Interviewer: The target is the YchJ-like middle NTF2-like domain-containing protein from Fluviicola, possibly just one domain of it: MSLESVQLCYCGSNKPFENCCEPFLQGTNFPSTAEELMRSRYSAYVTMNVSYILETTSPKYRKYYNPKSILEWASKSTWISLEIISSSEKRVKFVATYLDETGVLTRHTEDSQFEKIGGRWYFMDGE

The starting design is a 73-residue minibinder: DEEEERQLLSLIRHHGDQSPGFWNRGALADYTDHQLDVLARVVERRPERVSEAMLRRIADLVAAERARRAAAQ

Here is the predicted structure of the unmutated complex.
């Protein structure tokens, strides 16, 4: 394995991407906790993986998400970092730091709720 | 209608003041006319935990999407 090609995960775990979020984004493994799902969804925004974002959004809410507008938001943002403030079984509080489309530094704080449906974790909502 | 209102209220609170980029120009393009009506009603109620600025932004998006559809007739 070449050390020159190791990409650290975008989610801030300090693990190689291939050993952290990448298997989740590729569908070869599935998050086993709400925190793993949240970290993988952040990585999906960074890598513009809109299908992963939609597929991991609860079926109840998915119909309100427009794929093209999500791609626009993700691609026009410059994602800087993710910090997990706290995690519990179904909730993850975090701060995502990014530059918005006008170059303004934004710190997005969210307390996200997740549910396990049919053995798989889904994003529900958050504040 | 009650279920859709709850879902849209939850969505507005989730993608509210701290994630305004979700509510961009194309966000409502695939909503049905019914869903636009429900969204407008939820915003008009001025729900707690959503700033006036965000409610106005969403209301403006609804109006813009309705205008776009009218112009496309």
């Amino acid at each position: 394995m070449s050390l020159e090609s190791v990409q650290l995960c975008y989610c801030g775990s300090n693990k190689p991407f291939e050993n952290c979020c990448e298997p989740f984004l590729q569908g070869t493994n599935f998050p086993s906790t709400a925190e793993e799902l949240m970290r993988s969804r952040y990585s999906a925004y960074v890598t513009m993986n809109v299908s992963y974002i939609l597929e991991t959004t609860s079926p109840k809410y998915r119909k309100y998400y427009n794929p093209k507008s999500i791609l626009e938001w993700a691609s026009k943002s410059t994602w800087i970092s993710l910090e997990i403030i706290s995690s519990s079984e179904k909730r993850v509080k975090f701060v995502a730091t990014y530059l918005d489309e006008t170059g303004v530094l934004t710190r997005h704080t969210e307390d996200s709720q997740f549910e396990k449906i049919g053995g798989r974790w889904y994003f529900m909502d958050g504040e | 209608d009650e279920e859709e209102e709850r879902q849209l209220l939850s969505l507005i609170r989730h993608h509210g003041d701290q994630s305004p980029g979700f509510w961009n120009r194309g966000a409502l393009a695939d909503y049905t006319d019914h869903q636009l009506d429900v969204l407008a009603r939820v915003v008009e109620r001025r729900p707690e935990r959503v700033s006036e600025a965000m409610l106005r932004r969403i209301a403006d998006l609804v109006a813009a999407e309705r205008a776009r559809r009218a112009a496309a007739q």

Where do they meet?

Designer: The binder's first helix lies against target Tyr61, Tyr64 and Tyr65 and reaches strand residues including Glu110 and Phe123. The following binder loop covers target Asn66, Ser69, Trp73 and His108. These structures and all the binding effects, however believable, are computed rather than measured.

Interviewer: What comes of Gly21 to Trp, Asn24 to Tyr and Ala27 to Tyr in that binder loop?

Designer: The design is predicted to bind far worse than the start. All three rings find contacts, with Trp21 and Tyr24 both against target Trp73, but Asn24's hydrogen bond to the target's Ser69 backbone disappears. The added bulk may distort the loop.

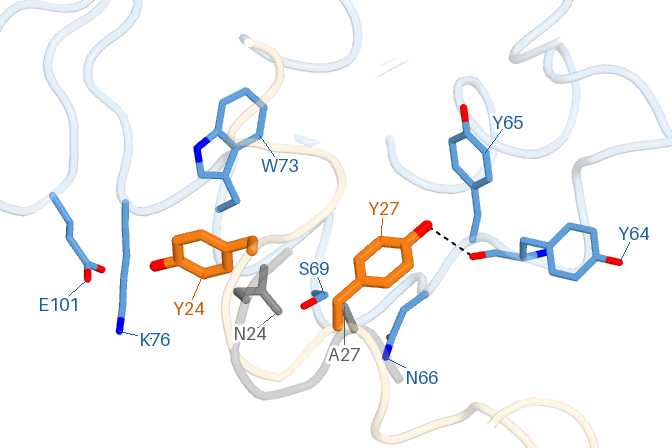
Asn24 to Tyr and Ala27 to Tyr, old side chains gray and new ones orange, with target residues including Asn66, Ser69 and Trp73 in blue. In every panel, a dashed line is a polar contact in that particular model; the description keeps to bonds found in a majority of the models.

Interviewer: And Glu3 to His with Leu8 to Ile, in the first helix?

Designer: That scores below the start. Neither residue at position 3 holds a contact, and Ile8 meets target Tyr64 as leucine does. However, the pose shifts and binder His14 loses target Glu110. Isoleucine's branching near the backbone may suit the helix less well.

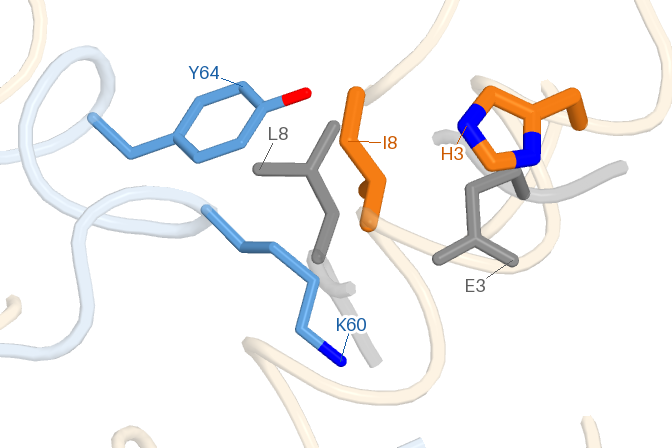
Leu8 to Ile and Glu3 to His, with target Lys60 and Tyr64.

Interviewer: What about His14 to Arg in the first helix, Tyr31 to Trp in the loop and Met54 to Ile in the third helix?

Designer: Predicted affinity decreases sharply. Arg14 forms a salt bridge with target Glu110, but hydrogen bonds to the target backbone at Gly126 and Tyr64 go with His14 and Tyr31. Position 54 stays off the interface. No single mutation can be blamed.

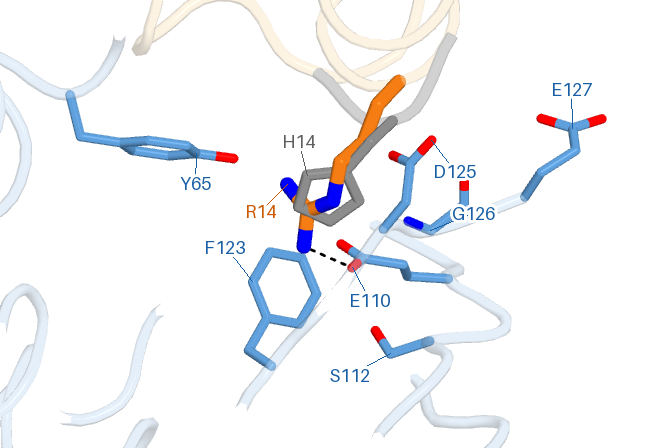
His14 to Arg, with target Glu110, Phe123 and Gly126.

Interviewer: Suppose His14 to Val comes with Ser19 to Asn in the loop.

Designer: The pair is predicted to be tolerated, without gain, so the start remains the incumbent. Val14 keeps target Phe123 but lacks histidine's hydrogen bonds. Asn19 adds bonds to target Tyr98 and His108, which may compensate.

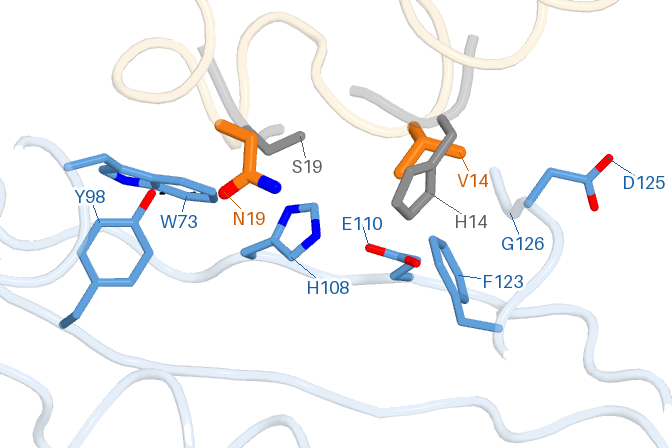
His14 to Val and Ser19 to Asn, with target Tyr98, His108 and Phe123.

Interviewer: How about Leu11 to Met in the first helix and Gly26 to Tyr in the loop?

Designer: They are predicted to improve binding, and both enter the incumbent. Met11 keeps leucine's contacts with target Tyr64 and Tyr65 and adds Tyr61. Where glycine only grazes the surface, Tyr26 rests against target Lys68, Ser69 and Glu72. Either could help by burying more surface.

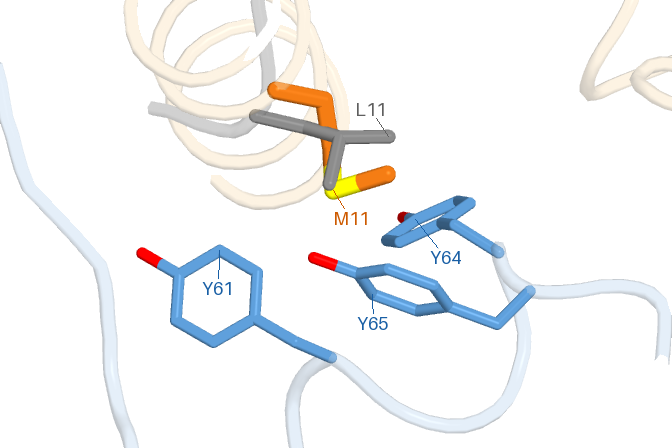
Leu11 to Met, with target Tyr61, Tyr64 and Tyr65.

Interviewer: On that incumbent, what do His14 to Arg and Ser19 to Leu do?

Designer: Predicted affinity is about unchanged, and neither is kept. Arg14 turns the hydrogen bond with target Glu110 into a salt bridge, but sits near target Arg41. Leu19 extends serine's contact with target Trp73 to Tyr98 and His108. Repulsion between the arginines may offset the gains.

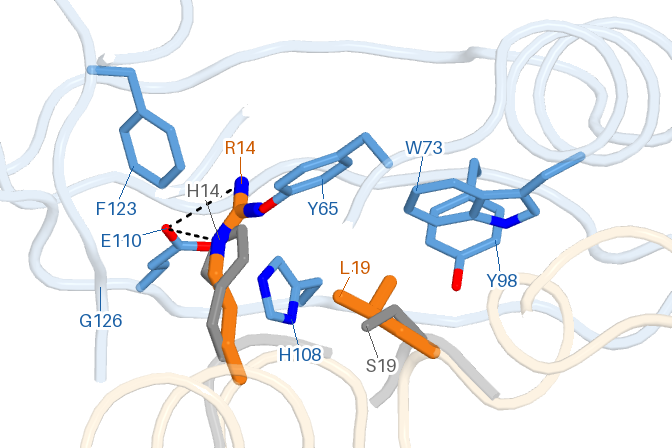
His14 to Arg and Ser19 to Leu, with target Trp73, Tyr98 and Glu110.

Interviewer: And the loop mutations Ala27 to Leu and Arg49 to Pro?

Designer: The design scores about level with the incumbent, which stays. Leu27 engages target Asn66 and Ser69, which alanine only brushes. Pro49 gives up the salt bridge to target Glu127, suggesting that bridge is dispensable.

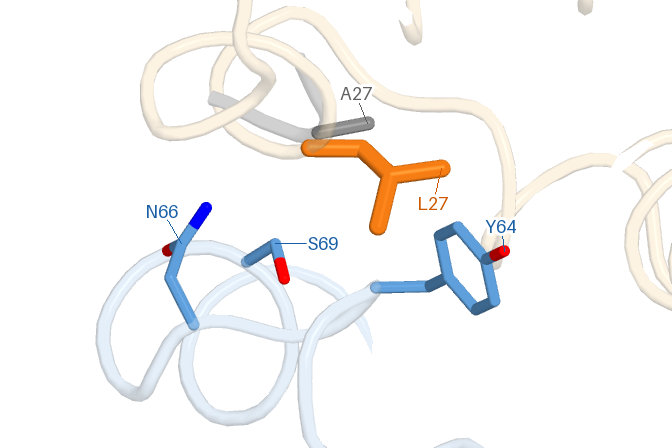
Ala27 to Leu, with target Tyr64, Asn66 and Ser69.

Interviewer: What of Glu4 to Leu, in the first helix, with Arg49 to Glu?

Designer: Together they are predicted to impair binding. Leu4 makes fuller contact with target Tyr64, but the bridge to target Glu127 goes, as does binder His15's hydrogen bond to target Tyr65. Reversing the charge at 49 may cost more than removing it, though Leu4 could also be responsible.

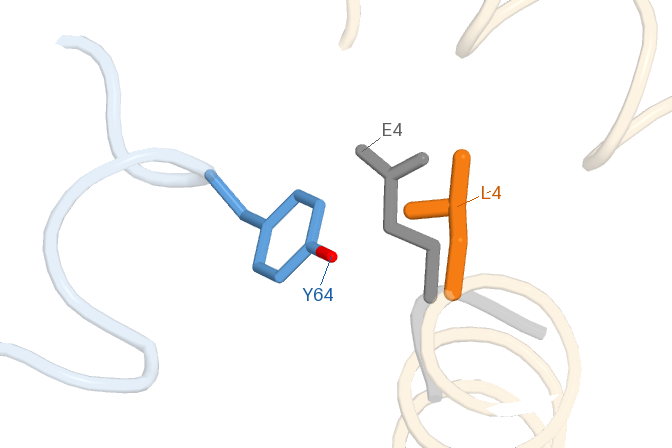
Glu4 to Leu, with target Tyr64.

Interviewer: How do His14 to Met and Arg49 to His fare?

Designer: They are predicted to be tolerated, leaving the incumbent in place. Met14 lies against target Phe123, Asp125 and Gly126 without histidine's bond to Glu110, and His49 lets go of target Glu127. Neither polar link appears essential.

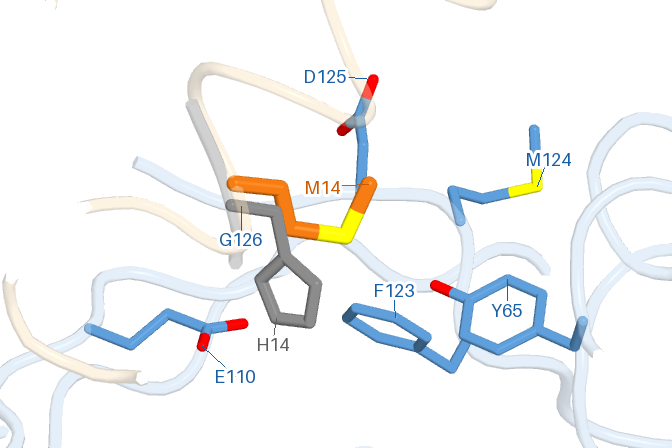
His14 to Met, with target Glu110, Phe123 and Asp125.

Interviewer: Take Gln7 to Glu, Met11 to Phe and Ile12 to Val, all in the first helix.

Designer: Predicted affinity increases greatly, and this becomes the incumbent. Glu7 keeps glutamine's hydrogen bond to target Tyr64 and adds a salt bridge to target Lys63. Phe11 meets the same target tyrosines as methionine, and a rigid ring plausibly fits them better. Position 12 has no steady contact either way. Binder His14 also leaves target Glu110 and pairs backbone to backbone with target Gly126. The credit belongs to the mutations as a set.

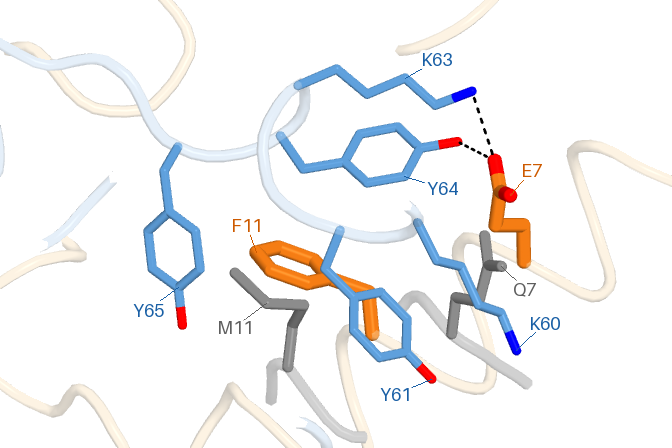
Gln7 to Glu and Met11 to Phe, with target Tyr61, Lys63, Tyr64 and Tyr65.

Interviewer: What follows from Ser10 to Tyr and Phe11 to Glu in that helix, plus Pro20 to Ile in the loop?

Designer: The design scores far below the incumbent and cannot be placed reliably. In the incumbent, Ser10 hydrogen-bonds to target Tyr61 and Pro20 touches target Trp73. Both contacts are at risk, and burying a charge among Phe11's tyrosine partners is probably costly.

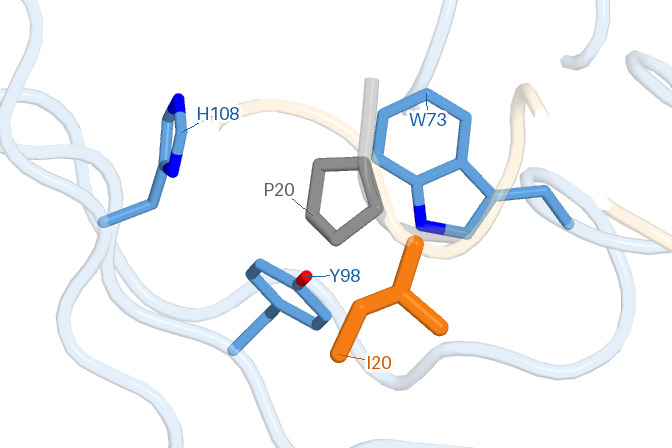
Pro20 to Ile, laid onto the incumbent's pose, with target Trp73, Tyr98 and His108.

Interviewer: And Glu7 to Asp, Leu8 to Phe and Asn24 to Leu?

Designer: They are predicted to be severely damaging. The binding geometry is uncertain, so I can only infer from the old contacts. The shorter Asp7 may miss target Lys63, Phe8 may crowd target Tyr64, and leucine cannot reproduce Asn24's side-chain hydrogen bonds to target Ser69.

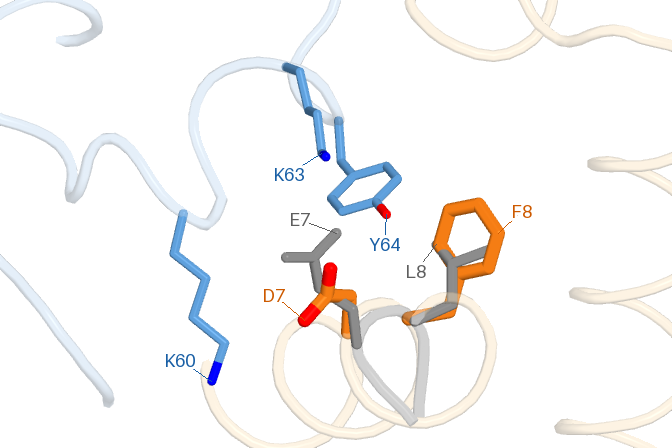
Glu7 to Asp and Leu8 to Phe, laid onto the incumbent's pose, with target Lys60, Lys63 and Tyr64.

Interviewer: What about His14 to Arg with the loop mutations Gln18 to Phe and Arg25 to Glu?

Designer: This is predicted to bind much worse. Arg14 touches target Gly126 without histidine's hydrogen bonds. Phe18 keeps target His108 but loses Glu110 and Gly126. Glu25 forfeits the salt bridge to target Glu72, which an acid would tend to repel.

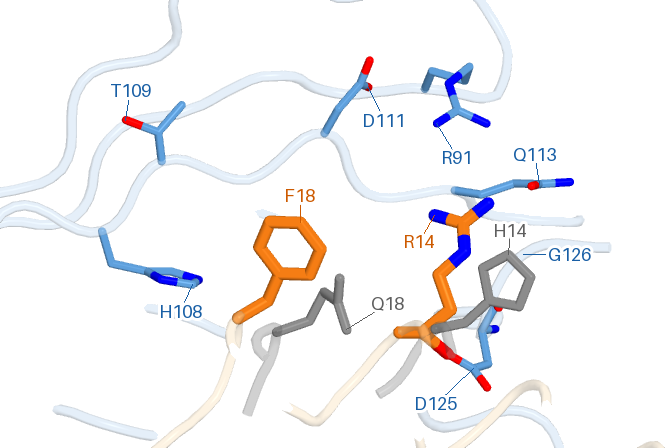
Gln18 to Phe and His14 to Arg, with target His108, Asp125 and Gly126.

Interviewer: And if His14 to Arg accompanies Glu7 to Gln and Tyr26 to Leu?

Designer: Predicted affinity decreases steeply, and no trustworthy arrangement emerges. Neutral Gln7 cannot form the salt bridge to target Lys63, and Leu26 may cover less of target Lys68, Ser69 and Glu72 than tyrosine does.

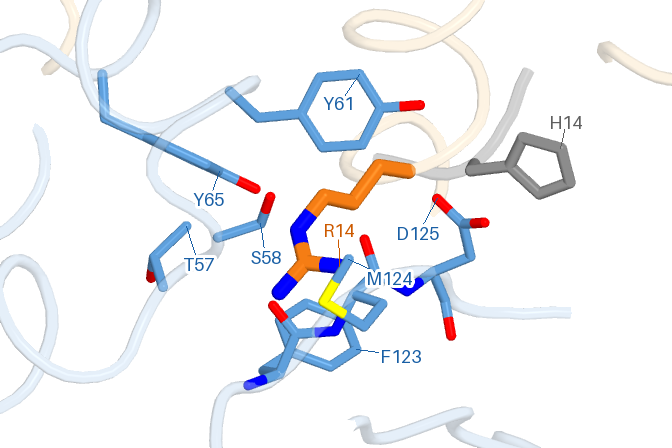
His14 to Arg, laid onto the incumbent's pose, with target Tyr61, Phe123 and Asp125.

Interviewer: Consider Arg13 to Lys in the first helix, with Trp23 to Ser and Tyr26 to Gln in the loop.

Designer: The combination is predicted to impair binding greatly, and its placement is unresolved. Gln26 removes a ring that lies on the target's helix. Arg13 has no lasting contact and Trp23 only skims target Ser69, so contacts say little about them, though tryptophan might support the loop's shape.

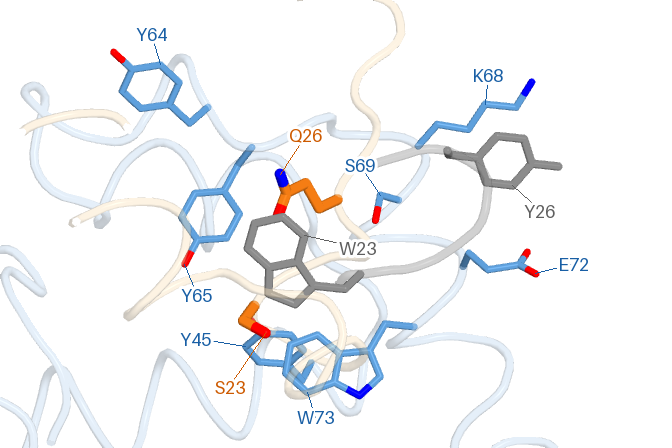
Tyr26 to Gln and Trp23 to Ser, laid onto the incumbent's pose, with target Lys68, Ser69 and Glu72.

Interviewer: What happens with Glu7 to Pro and Gly21 to Phe?

Designer: The design scores below the incumbent. Pro7 touches target Tyr61 and Tyr64 but loses glutamate's polar links, and proline can strain a helix. Binder Glu4 takes over the bridge to target Lys63, and Phe21 reaches target Asp100, Glu101 and Thr102, apparently without making up the loss.

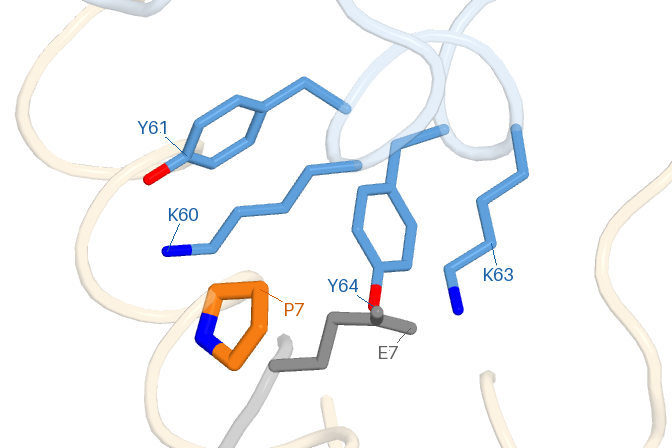
Glu7 to Pro, with target Tyr61, Lys63 and Tyr64.

Interviewer: And Asp17 to Gly with Tyr26 to Phe, both in the loop?

Designer: That pair is predicted to be highly damaging. The pose moves, and Phe26 loses target Lys68 and Glu72, keeping only glancing contacts. Tyrosine's hydroxyl may suit that polar patch. Alternatively, although Asp17 scarcely meets target His108, glycine there may loosen the loop.

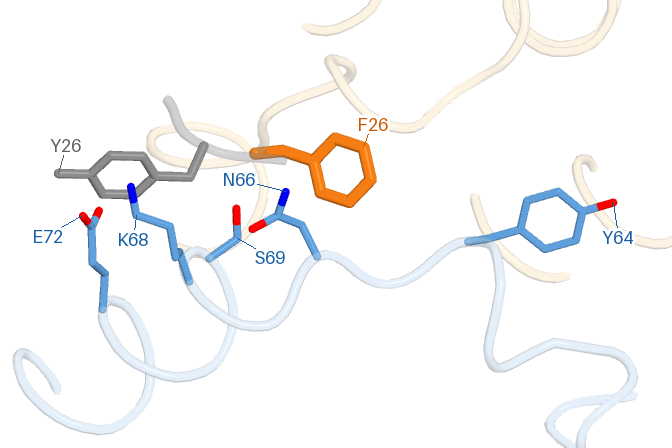
Tyr26 to Phe, with target Lys68, Ser69 and Glu72.

Interviewer: How does Phe11 to Leu do alongside His14 to Arg?

Designer: It scores far below the incumbent. Leu11 keeps target Tyr61 and Tyr64 but exchanges Tyr65 for Asp125. Arg14 bridges to target Glu110 while losing the bonds to target Gly126. The new charge pair seems a poor substitute for ring packing and backbone pairing.

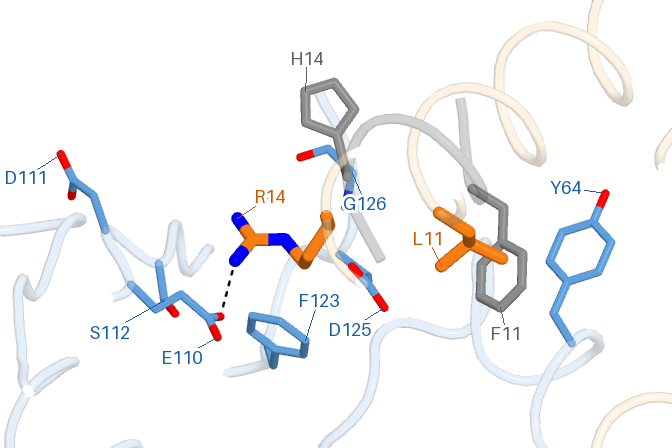
His14 to Arg and Phe11 to Leu, with target Tyr64, Glu110 and Gly126.

Interviewer: What about Gly21 to Ala with Asn24 to Leu?

Designer: The design is predicted to bind far worse, with no dependable pose. Leu24 lacks the amide that bonds to target Ser69. Gly21 hardly contacts the target, but may permit a turn that even alanine hinders.

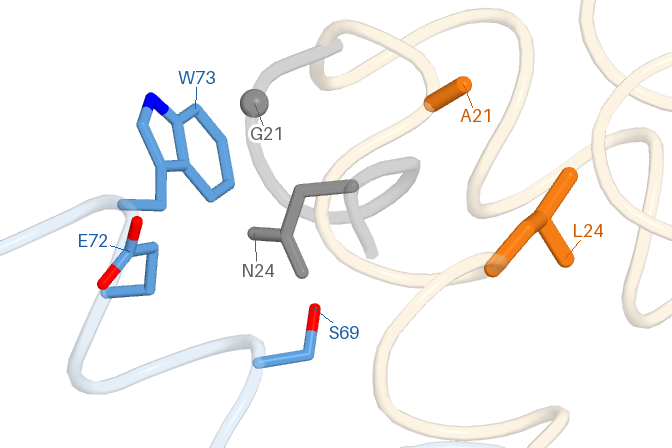
Asn24 to Leu and Gly21 to Ala, laid onto the incumbent's pose, with target Ser69, Glu72 and Trp73.

Interviewer: Which design is best overall?

Designer: The incumbent carrying Gln7 to Glu, Leu11 to Phe by way of Met, Ile12 to Val and Gly26 to Tyr. It is predicted to bind far better than the start, with a confidently modelled interface.

Its sequence is: DEEEERELLSFVRHHGDQSPGFWNRYALADYTDHQLDVLARVVERRPERVSEAMLRRIADLVAAERARRAAAQ

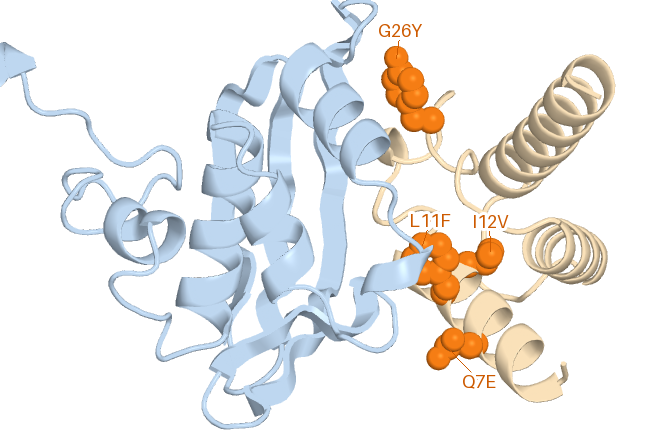
The whole final complex, target pale blue and binder pale orange, with side chains that differ from the start as orange spheres.

Interviewer: So what does this target want from a binder?

Designer: Since the mutations come in groups, each preference is an inference. On the binder's first helix, the predictions favor an aromatic Phe11 among target Tyr61, Tyr64 and Tyr65, and an acidic Glu7 long enough to reach target Lys63. Binder Leu8, Ser10 and His15 surround those tyrosines, while His14 pairs with the target backbone at Gly126.

In the binder loop, they favor Asn24 hydrogen-bonding to target Ser69, Tyr26 covering the polar helix surface, a positive Arg25 opposite target Glu72, and glycine at 21. Binder Pro20 and Phe22 supply nonpolar contact with target Trp73.

They disfavor an acid at binder position 11, larger residues at 21, and replacing Glu7, Asn24 or Tyr26. Position 14 accepts Val, Met or Arg in some earlier designs, but once its backbone pairing forms, every design with Arg14 scores far lower. Avoid trading established hydrogen bonds and ring contacts for extra bulk or a new salt bridge.